Mutating a minibinder against a HEAT repeat protein

The target is a HEAT repeat protein from the PVC group, or possibly one domain of it, and the starting design is a 71-residue helical minibinder. All structures and binding effects described here are predicted by computation, and none is measured in a laboratory.

Target sequence: MSQSHRKYEEIGEWSHEVVERALRDDDTEVLLRAVIGVSMHHDDWRYAQGLCVRLSTHHHFNVRGNAVLGFGHIARVHQQLDRATVQPIIEAALRDTNDYIRGHGHDAADDTAHFLGWSYDEKPVA

Starting design: MVELSEKEKKLAKEVAEELGVPEEKVEAIFREVKSETGDRPSFKRKLRAALSGVILRRKEKEEIADRFFKQ

Computed backbone of the complex, before any changes:
């Protein structure tokens, strides 16, 4: 068995129909990819934010962590998020016991601080 | 324009093989960081943006940054 290479995957655009079906079916494989793709490529930042907010409480850790990372992508791409809605979610991720979610919380905090000028009470350890 | 050193090119090749990404993408990131007076946070943000298809963990970005800035 080869472990020499990851497969690089360009995450493209996701139609509303595919996303809504995945939400209805709770299709975690689609959701964990779609939340990143929507955050990076969807033109409407409010739609992208809404998907990340909804998935930030998903039962699967990989979907939750990717949703938190998605806030950082939206901040970078659109320079817009609703701070009152999103900052508490990122702060909760920074306190999460799951390393995957906490790491993406630090990434999202860095992106929102850098691109949006947000300040956080807990400073990431360098 | 901005030229990478032989050590930086070797590192780009190693990182690309480890991550399964095209070497050219890693070299482009290195060039952008060098041309922008890049620091460690900038480098990690650039990795996140350019290699999002890989979904790097925070620890992986820290380890790559350590290797790049030790050159």
């Amino acid at each position: 068995m080869s472990q020499s290479h990851r497969k690089y995957e360009e995450i493209g655009e996701w139609s509303h129909e595919v996303v809504e079906r995945a939400l209805r079916d709770d299709d975690t494989e689609v959701l964990l990819r779609a939340v990143i793709g929507v955050s990076m490529h969807h033109d409407d930042w409010r739609y992208a934010q809404g998907l990340c907010v909804r998935l930030s409480t998903h039962h699967h850790f990989n979907v939750r962590g990717n949703a938190v990372l998605g806030f950082g992508h939206i901040a970078r791409v659109h320079q817009q998020l609703d701070r009152a809605t999103v900052q508490p979610i990122i702060e909760a991720a920074l306190r999460d016991t799951n390393d995957y979610i906490r790491g993406h919380g630090h990434d999202a905090a860095d992106d929102t601080a850098h691109f949006l000028g947000w300040s956080y009470d807990e400073k990431p350890v360098a | 324009m901005v030229e990478l050193s032989e050590k930086e090119k070797k590192l780009a090749k190693e990182v690309a093989e480890e991550l399964g990404v095209p070497e050219e993408k890693v070299e482009a990131i290195f060039r952008e960081v060098k041309s922008e007076t890049g620091d460690r946070p900038s480098f990690k943000r650039k990795l996140r943006a350019a290699l999002s298809g890989v979904i790097l963990r925070r620890k992986e970005k820290e380890e790559i940054a350590d290797r790049f800035f030790k050159q």

At the start, binder Gly20, Val21, Pro22 and Lys25 gather around Tyr8 in the target's N-terminal loop. From the binder's third helix, Arg45 rests on target His114 and Phe115, Arg48 forms salt bridges with target Asp107 and Asp111, and Ala49 meets target Arg76. The next binder loop sets Ser52 against target Met40 and Val54 against target Arg6 and Tyr8. In the fourth helix, Arg58 lies on target Gly103 and His106, while Glu60 and Lys61 pair with target Arg6 and Asp107, respectively. Every mutation is made in the binder, on the best design so far, called the working design.

1. Ile55 to Gln changes a loop residue that only grazes target Tyr100. The design scores above the start and becomes the working design. Gln55 hydrogen bonds to target Asn66 and Tyr100, and binder Pro41 and Lys44 gain contact with target Ala126. An amide probably suits this spot because it can satisfy polar neighbors that a hydrocarbon cannot.

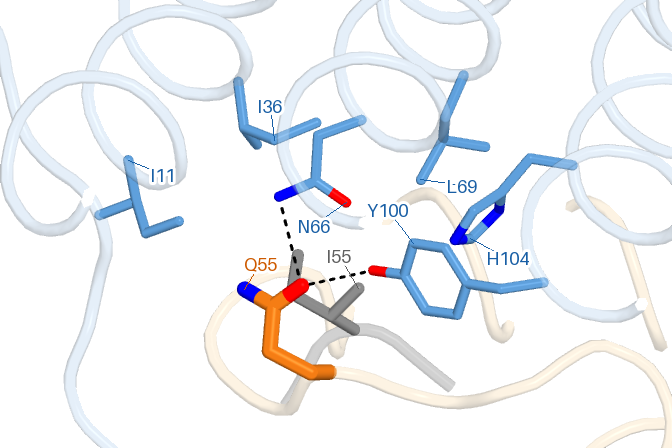
Ile55 to Gln, with the old side chain in gray, the new one in orange, and target residues including Asn66 and Tyr100 in blue. In every panel, a dashed line is a polar contact in that particular model; the text goes by what most predictions agree on, which may be fewer bonds.

2. Ser52 to Ala removes the hydroxyl from a loop residue lying against target Met40. Computed binding goes down sharply, so serine stays. The mutant cannot be placed reliably on the target. The hydroxyl may support the loop's shape or its polar contacts, but the Met40 contact alone does not explain the loss.

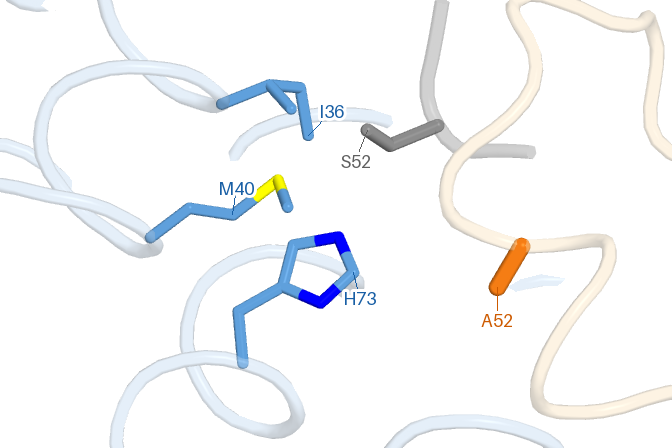
Ser52 to Ala, overlaid on the earlier pose, with target Ile36, Met40 and His73.

3. Arg57 to Thr shortens a loop residue in faint contact with target Tyr100. The design scores about level with the working design, which keeps its arginine. Thr57 settles against Tyr100, suggesting that neither length nor positive charge matters much here.

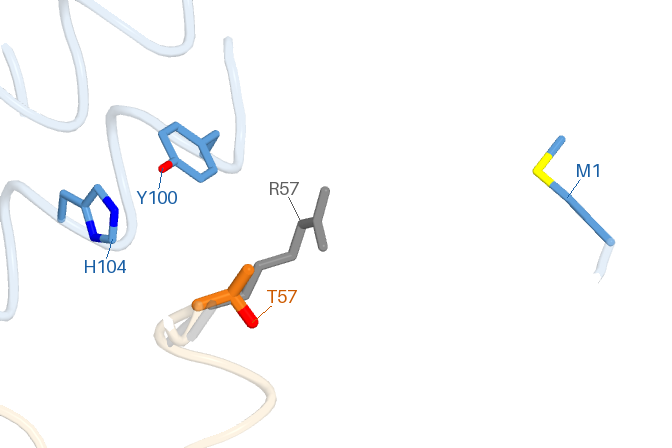
Arg57 to Thr, with target Met1, Tyr100 and His104.

4. Lys44 to Leu, Arg45 to Glu and Arg48 to Ile come together in the third helix. Lys44 touches target Ala126, Arg45 engages target Asp110, His114 and Phe115, and Arg48 pairs with target Asp107, Asp110 and Asp111. The result is a far poorer predicted binder and is set aside. No dependable pose emerges. Removing positive charges and placing an acid beside the aspartates is a likely cause, though the mutations cannot be judged separately here.

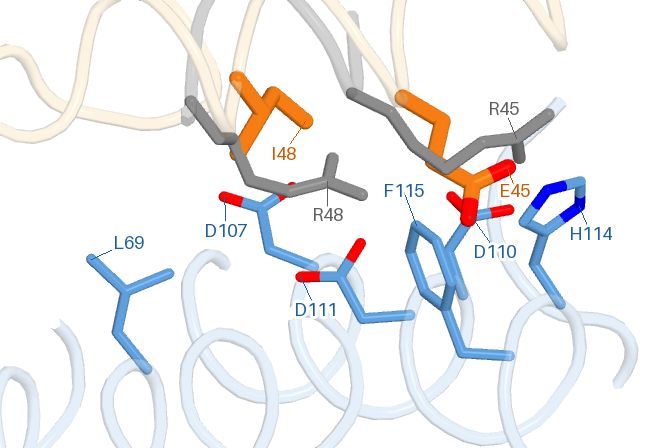
Arg45 to Glu and Arg48 to Ile, overlaid on the earlier pose, with target Asp107, Asp110, Asp111 and His114.

5. Leu56 to Glu puts an acid at a loop position that brushes target Arg6 and His104. This design scores far below the working design, and leucine is retained. Its placement on the target is uncertain. Leucine's light contacts explain little, although drawing a carboxylate out of water into the interface could be costly.

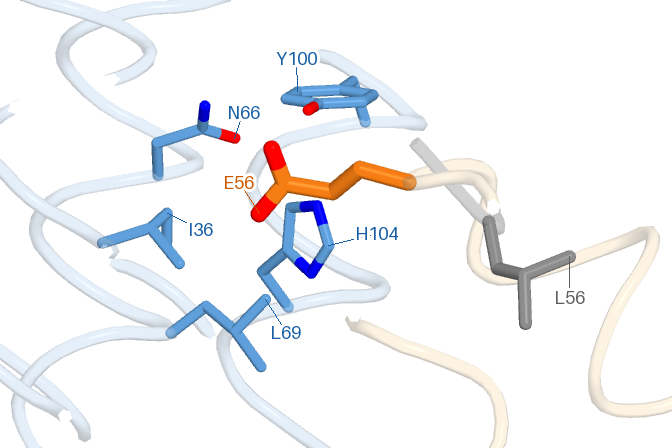
Leu56 to Glu, overlaid on the earlier pose, with target Ile36, Asn66, Tyr100 and His104.

6. Val21 to Ala trims a loop side chain that leans on target Tyr8. Computed binding goes up, and the mutation joins the working design. Ala21 still meets Tyr8, but the pose shifts. Binder Leu19 now touches target Lys7 and bonds backbone to backbone with Tyr8, which binder Leu51 also reaches. Binder Lys25 loses its salt bridge to target Glu10, and the contacts gained with target Ala126 disappear. The smaller side chain may let the two backbones fit together more closely.

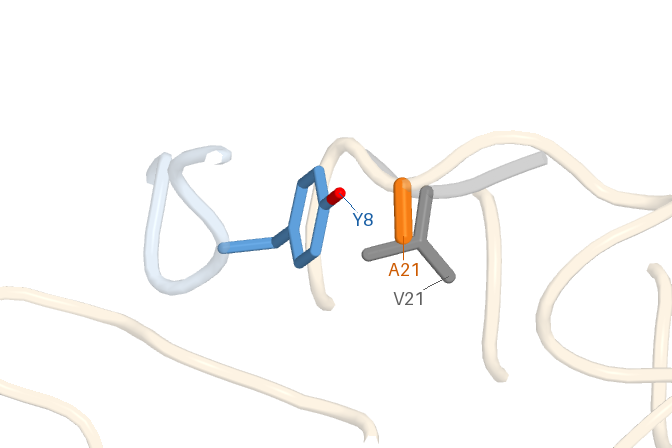
Val21 to Ala, with target Tyr8.

7. Lys25 to Ile, Arg45 to Gln and Arg58 to Lys alter separate helices. Lys25 touches target Tyr8, Arg45 holds target Asp110, His114 and Phe115, and Arg58 lies along target Gly103 and His106 while pairing with Asp107. Computed binding goes down steeply, and none of the mutations is kept. Without a trustworthy pose, weaker pairing with the target's acids is only a plausible explanation.

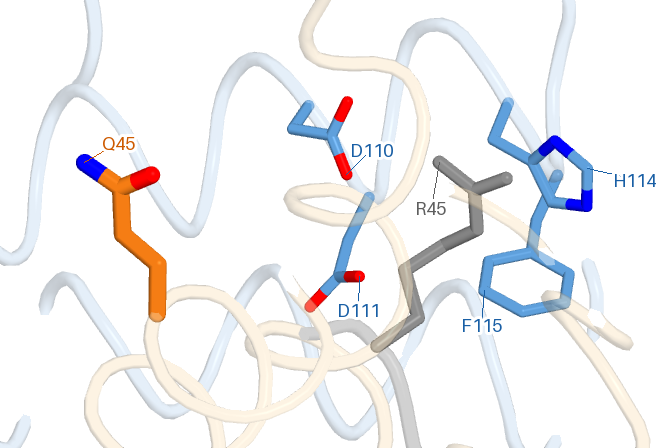
Arg45 to Gln, overlaid on the earlier pose, with target Asp110, His114 and Phe115.

8. Arg45 to Gln, now alone, neutralizes the residue that pairs with target Asp110 and rests on His114 and Phe115. The design scores far below the working design and is dropped. Gln45 still hydrogen bonds to His114 and touches Phe115, but the Asp110 salt bridge is gone, as is the one from binder Arg48. Positive charge therefore seems important at position 45, and this mutation could by itself account for a large fall in design 7.

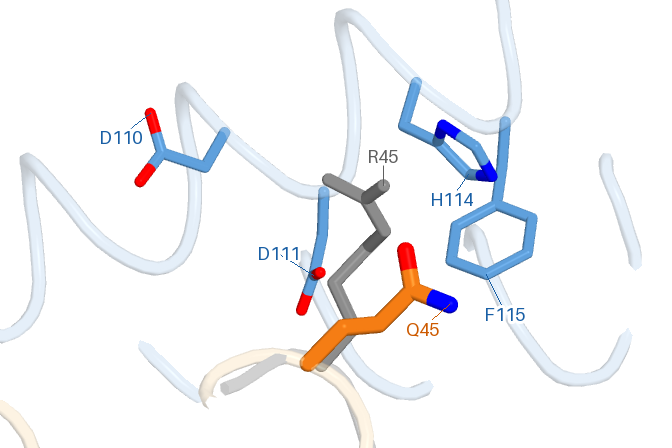
Arg45 to Gln, with target Asp110, Asp111, His114 and Phe115.

9. Gln55 to Ile restores the starting residue where glutamine now hydrogen bonds to target Asn62. This makes a much poorer predicted binder, so Gln55 remains. Ile55 finds hydrophobic partners in target Ile11 and Ile36, but binder Leu19 and Ser52 lose their backbone bonds to target Tyr8 and Glu9. Together with design 1, this suggests that polar anchoring here is worth more than nonpolar packing.

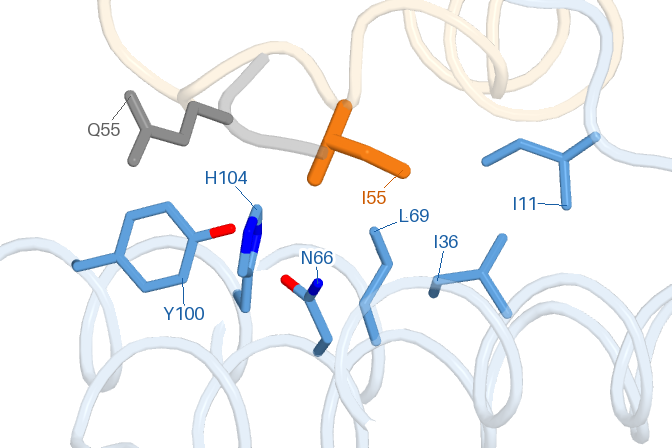
Gln55 to Ile, with the old binder overlaid on the new pose beside target Ile11, Ile36, Asn66 and Tyr100.

10. Ala28 to Lys, Thr37 to Lys and Phe68 to Tyr change the second helix, a loop and the fourth helix, at positions with no lasting target contact. The combination is a better predicted binder and becomes the working design. The new residues also stay off the target, while binder Gln55 gains packing against target Tyr100. Added positive charge or a more polar surface might help, but the contacts neither explain the gain nor single out a mutation.

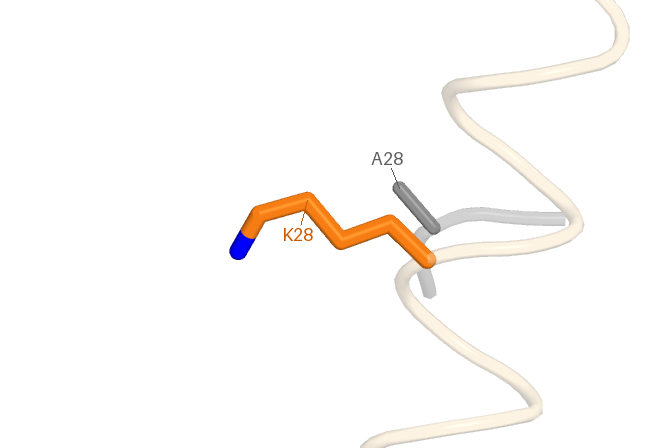
Ala28 to Lys, with no target residue near enough to draw.

11. Gly53 to Phe adds a large ring where the binder's loop skims target Lys7, Tyr8, Glu9 and Ile11. Computed binding goes far down, and glycine stays. The mutant has no well-defined position on the target. There is probably too little room for the ring, or the loop needs a backbone shape that glycine adopts more easily.

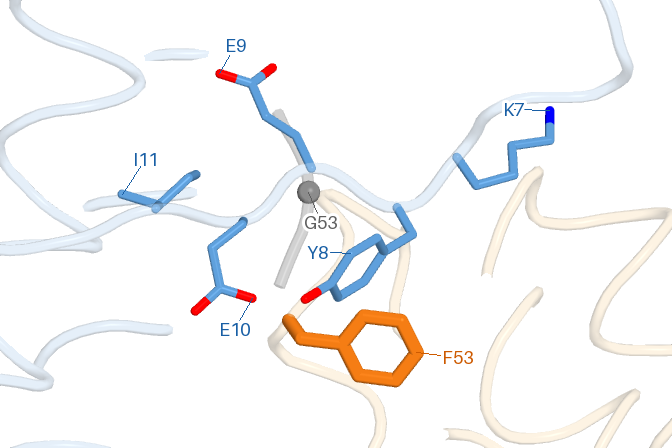
Gly53 to Phe, overlaid on the earlier pose, with target Lys7 through Ile11.

12. Leu19 to Ala, Pro41 to Ala and Arg45 to Lys are combined. Leu19 bonds through its backbone to target Lys7 and Tyr8, Pro41 has no persistent partner, and Arg45 engages target Asp110, His114 and Phe115. Scoring far below the working design, this one is discarded. Its pose is unresolved. Lysine keeps the charge but lacks arginine's flat, hydrogen-bonding guanidinium group, which may matter, although either alanine could also be responsible.

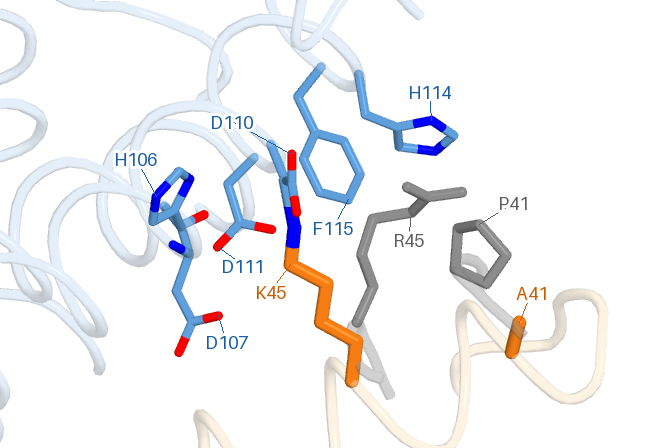
Arg45 to Lys and Pro41 to Ala, with target Asp110, His114 and Phe115.

13. Arg48 to Lys, Ala49 to Ser and Gln55 to Asp are made together. Arg48 pairs with target Asp107, Asp110 and Asp111, Ala49 touches target Arg76, and Gln55 meets target Asn62 and Tyr100. The design is a far poorer predicted binder and is not kept. Lys48 still touches Asp107 but forms a salt bridge only with Asp111. Ser49 stays on Arg76, Asp55 trades its partners for a backbone hydrogen bond to target Arg6, and binder Leu19 releases the target's loop. Thinner polar networks at positions 48 and 55 may both contribute.

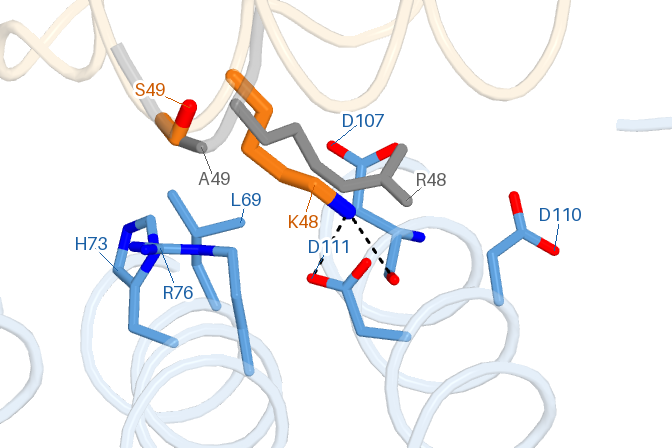
Arg48 to Lys and Ala49 to Ser, with target Arg76, Asp107, Asp110 and Asp111.

14. Glu17 to Tyr replaces a first-helix acid that just reaches target Ser4. Computed binding goes down by a wide margin, leaving the working design unchanged. Tyr17 finds no stable partner, and binder Leu19 and Ser52 lose backbone bonds to target Lys7 and Glu9. Those losses may underlie the drop, though it is unclear how the mutation causes them.

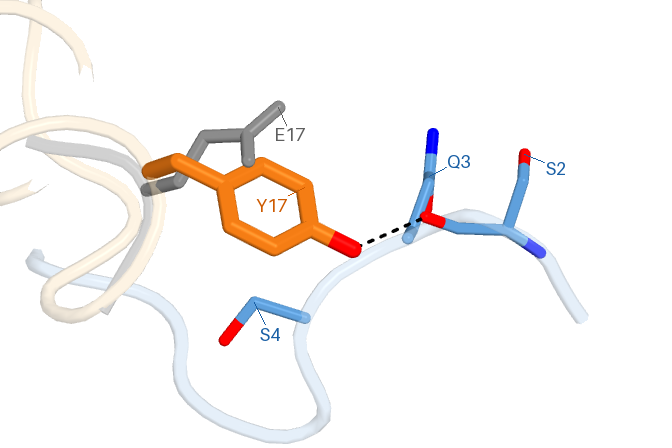
Glu17 to Tyr, with target Ser2, Gln3 and Ser4.

15. Arg48 to Phe puts an aromatic ring in place of the charge shared by target Asp107, Asp110 and Asp111. The mutant scores far below the working design, so arginine is retained. Phe48 makes no consistent target contact, and binder Leu19 and Lys25 lose contact with target Lys7 and Tyr8, respectively. A neutral ring presumably offers little to a cluster of carboxylates.

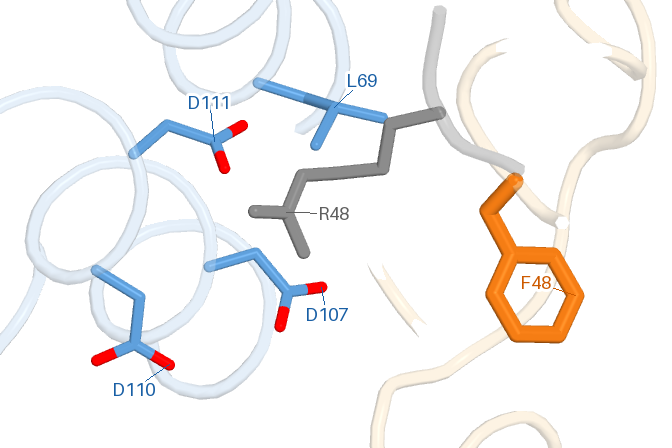
Arg48 to Phe, with target Leu69, Asp107, Asp110 and Asp111.

16. Glu18 to Met removes a first-helix charge lying loosely beside target Ser4, His5 and Lys7. A much poorer predicted binder results, and Glu18 stays. Met18 only grazes target Arg6, and the backbone bond to target Tyr8 moves from binder Leu19 back to Gly20, as at the start. The glutamate may help align the target's basic loop through longer-range attraction.

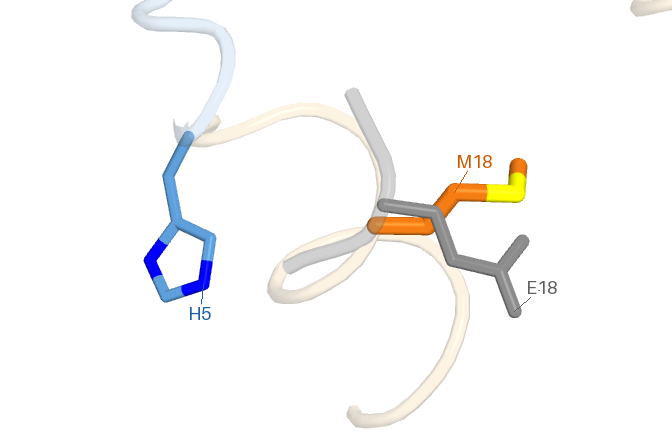
Glu18 to Met, with target His5.

17. Leu19 to Asp, Arg48 to Tyr and Arg57 to Leu span the interface. Leu19 holds target Lys7 and Tyr8, Arg48 pairs with the target's aspartate cluster, and Arg57 rests on target Tyr100. Computed binding goes down heavily, and the working design stands. No reliable pose is found. Losing Arg48 is a likely contributor, given design 15, but the other mutations may add to the effect.

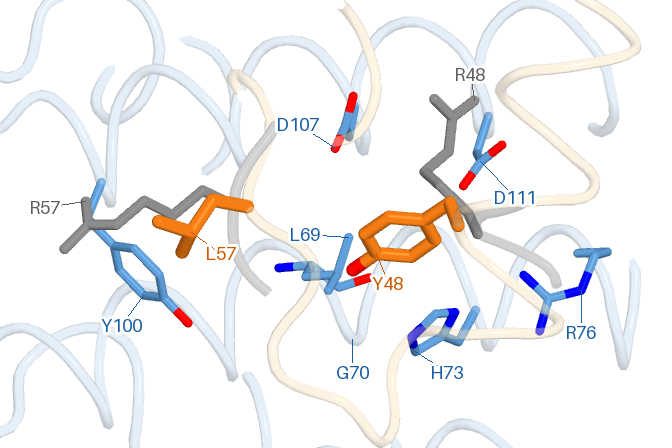
Arg48 to Tyr and Arg57 to Leu, overlaid on the earlier pose, with target His73, Tyr100, Asp107 and Asp111.

The best overall is design 10, which scores far above the start. It carries Val21 to Ala, Ala28 to Lys, Thr37 to Lys, Ile55 to Gln and Phe68 to Tyr, and its interface is predicted with confidence.

Final design: MVELSEKEKKLAKEVAEELGAPEEKVEKIFREVKSEKGDRPSFKRKLRAALSGVQLRRKEKEEIADRYFKQ

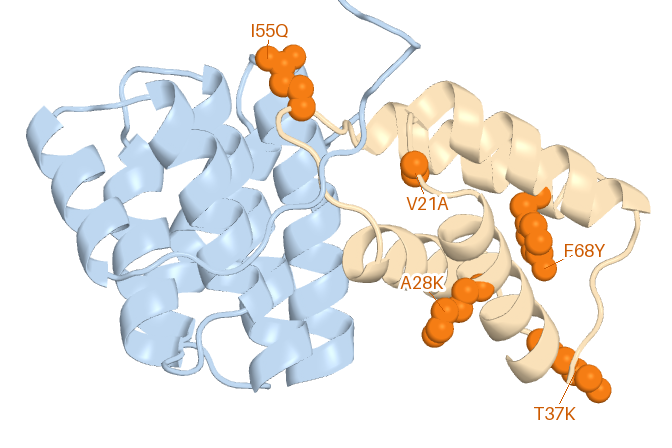
The whole final complex, with the target in pale blue, the binder in pale orange and side chains that differ from the start as orange spheres.

Against this target, the predictions favor positive charge facing its Asp107, Asp110 and Asp111. Binder Arg45 and Arg48 carry this patch, supported by Arg58 and Lys61, and Arg45 also covers target His114 and Phe115. Every design replacing Arg45 or Arg48 is a far poorer predicted binder, although lysine is tested only alongside other mutations.

They also favor small residues near the target's N-terminal loop. Binder Ala21 accompanies backbone pairing between Leu19 and target Lys7 and Tyr8, while Ser52, next to Gly53, hydrogen bonds to the backbone of target Glu9 and Ile11. Further along, binder Val54 sits against target Leu32 and Arg33, and position 55 does best with glutamine's neutral amide beside target Asn62 and Tyr100. Position 57 tolerates threonine.

The predictions argue against bulk at binder position 53, alanine at 52, isoleucine at 55 and an acid at 56. They likewise disfavor trading binder Glu17 or Glu18 for large uncharged residues, however lightly those acids appear to touch the target.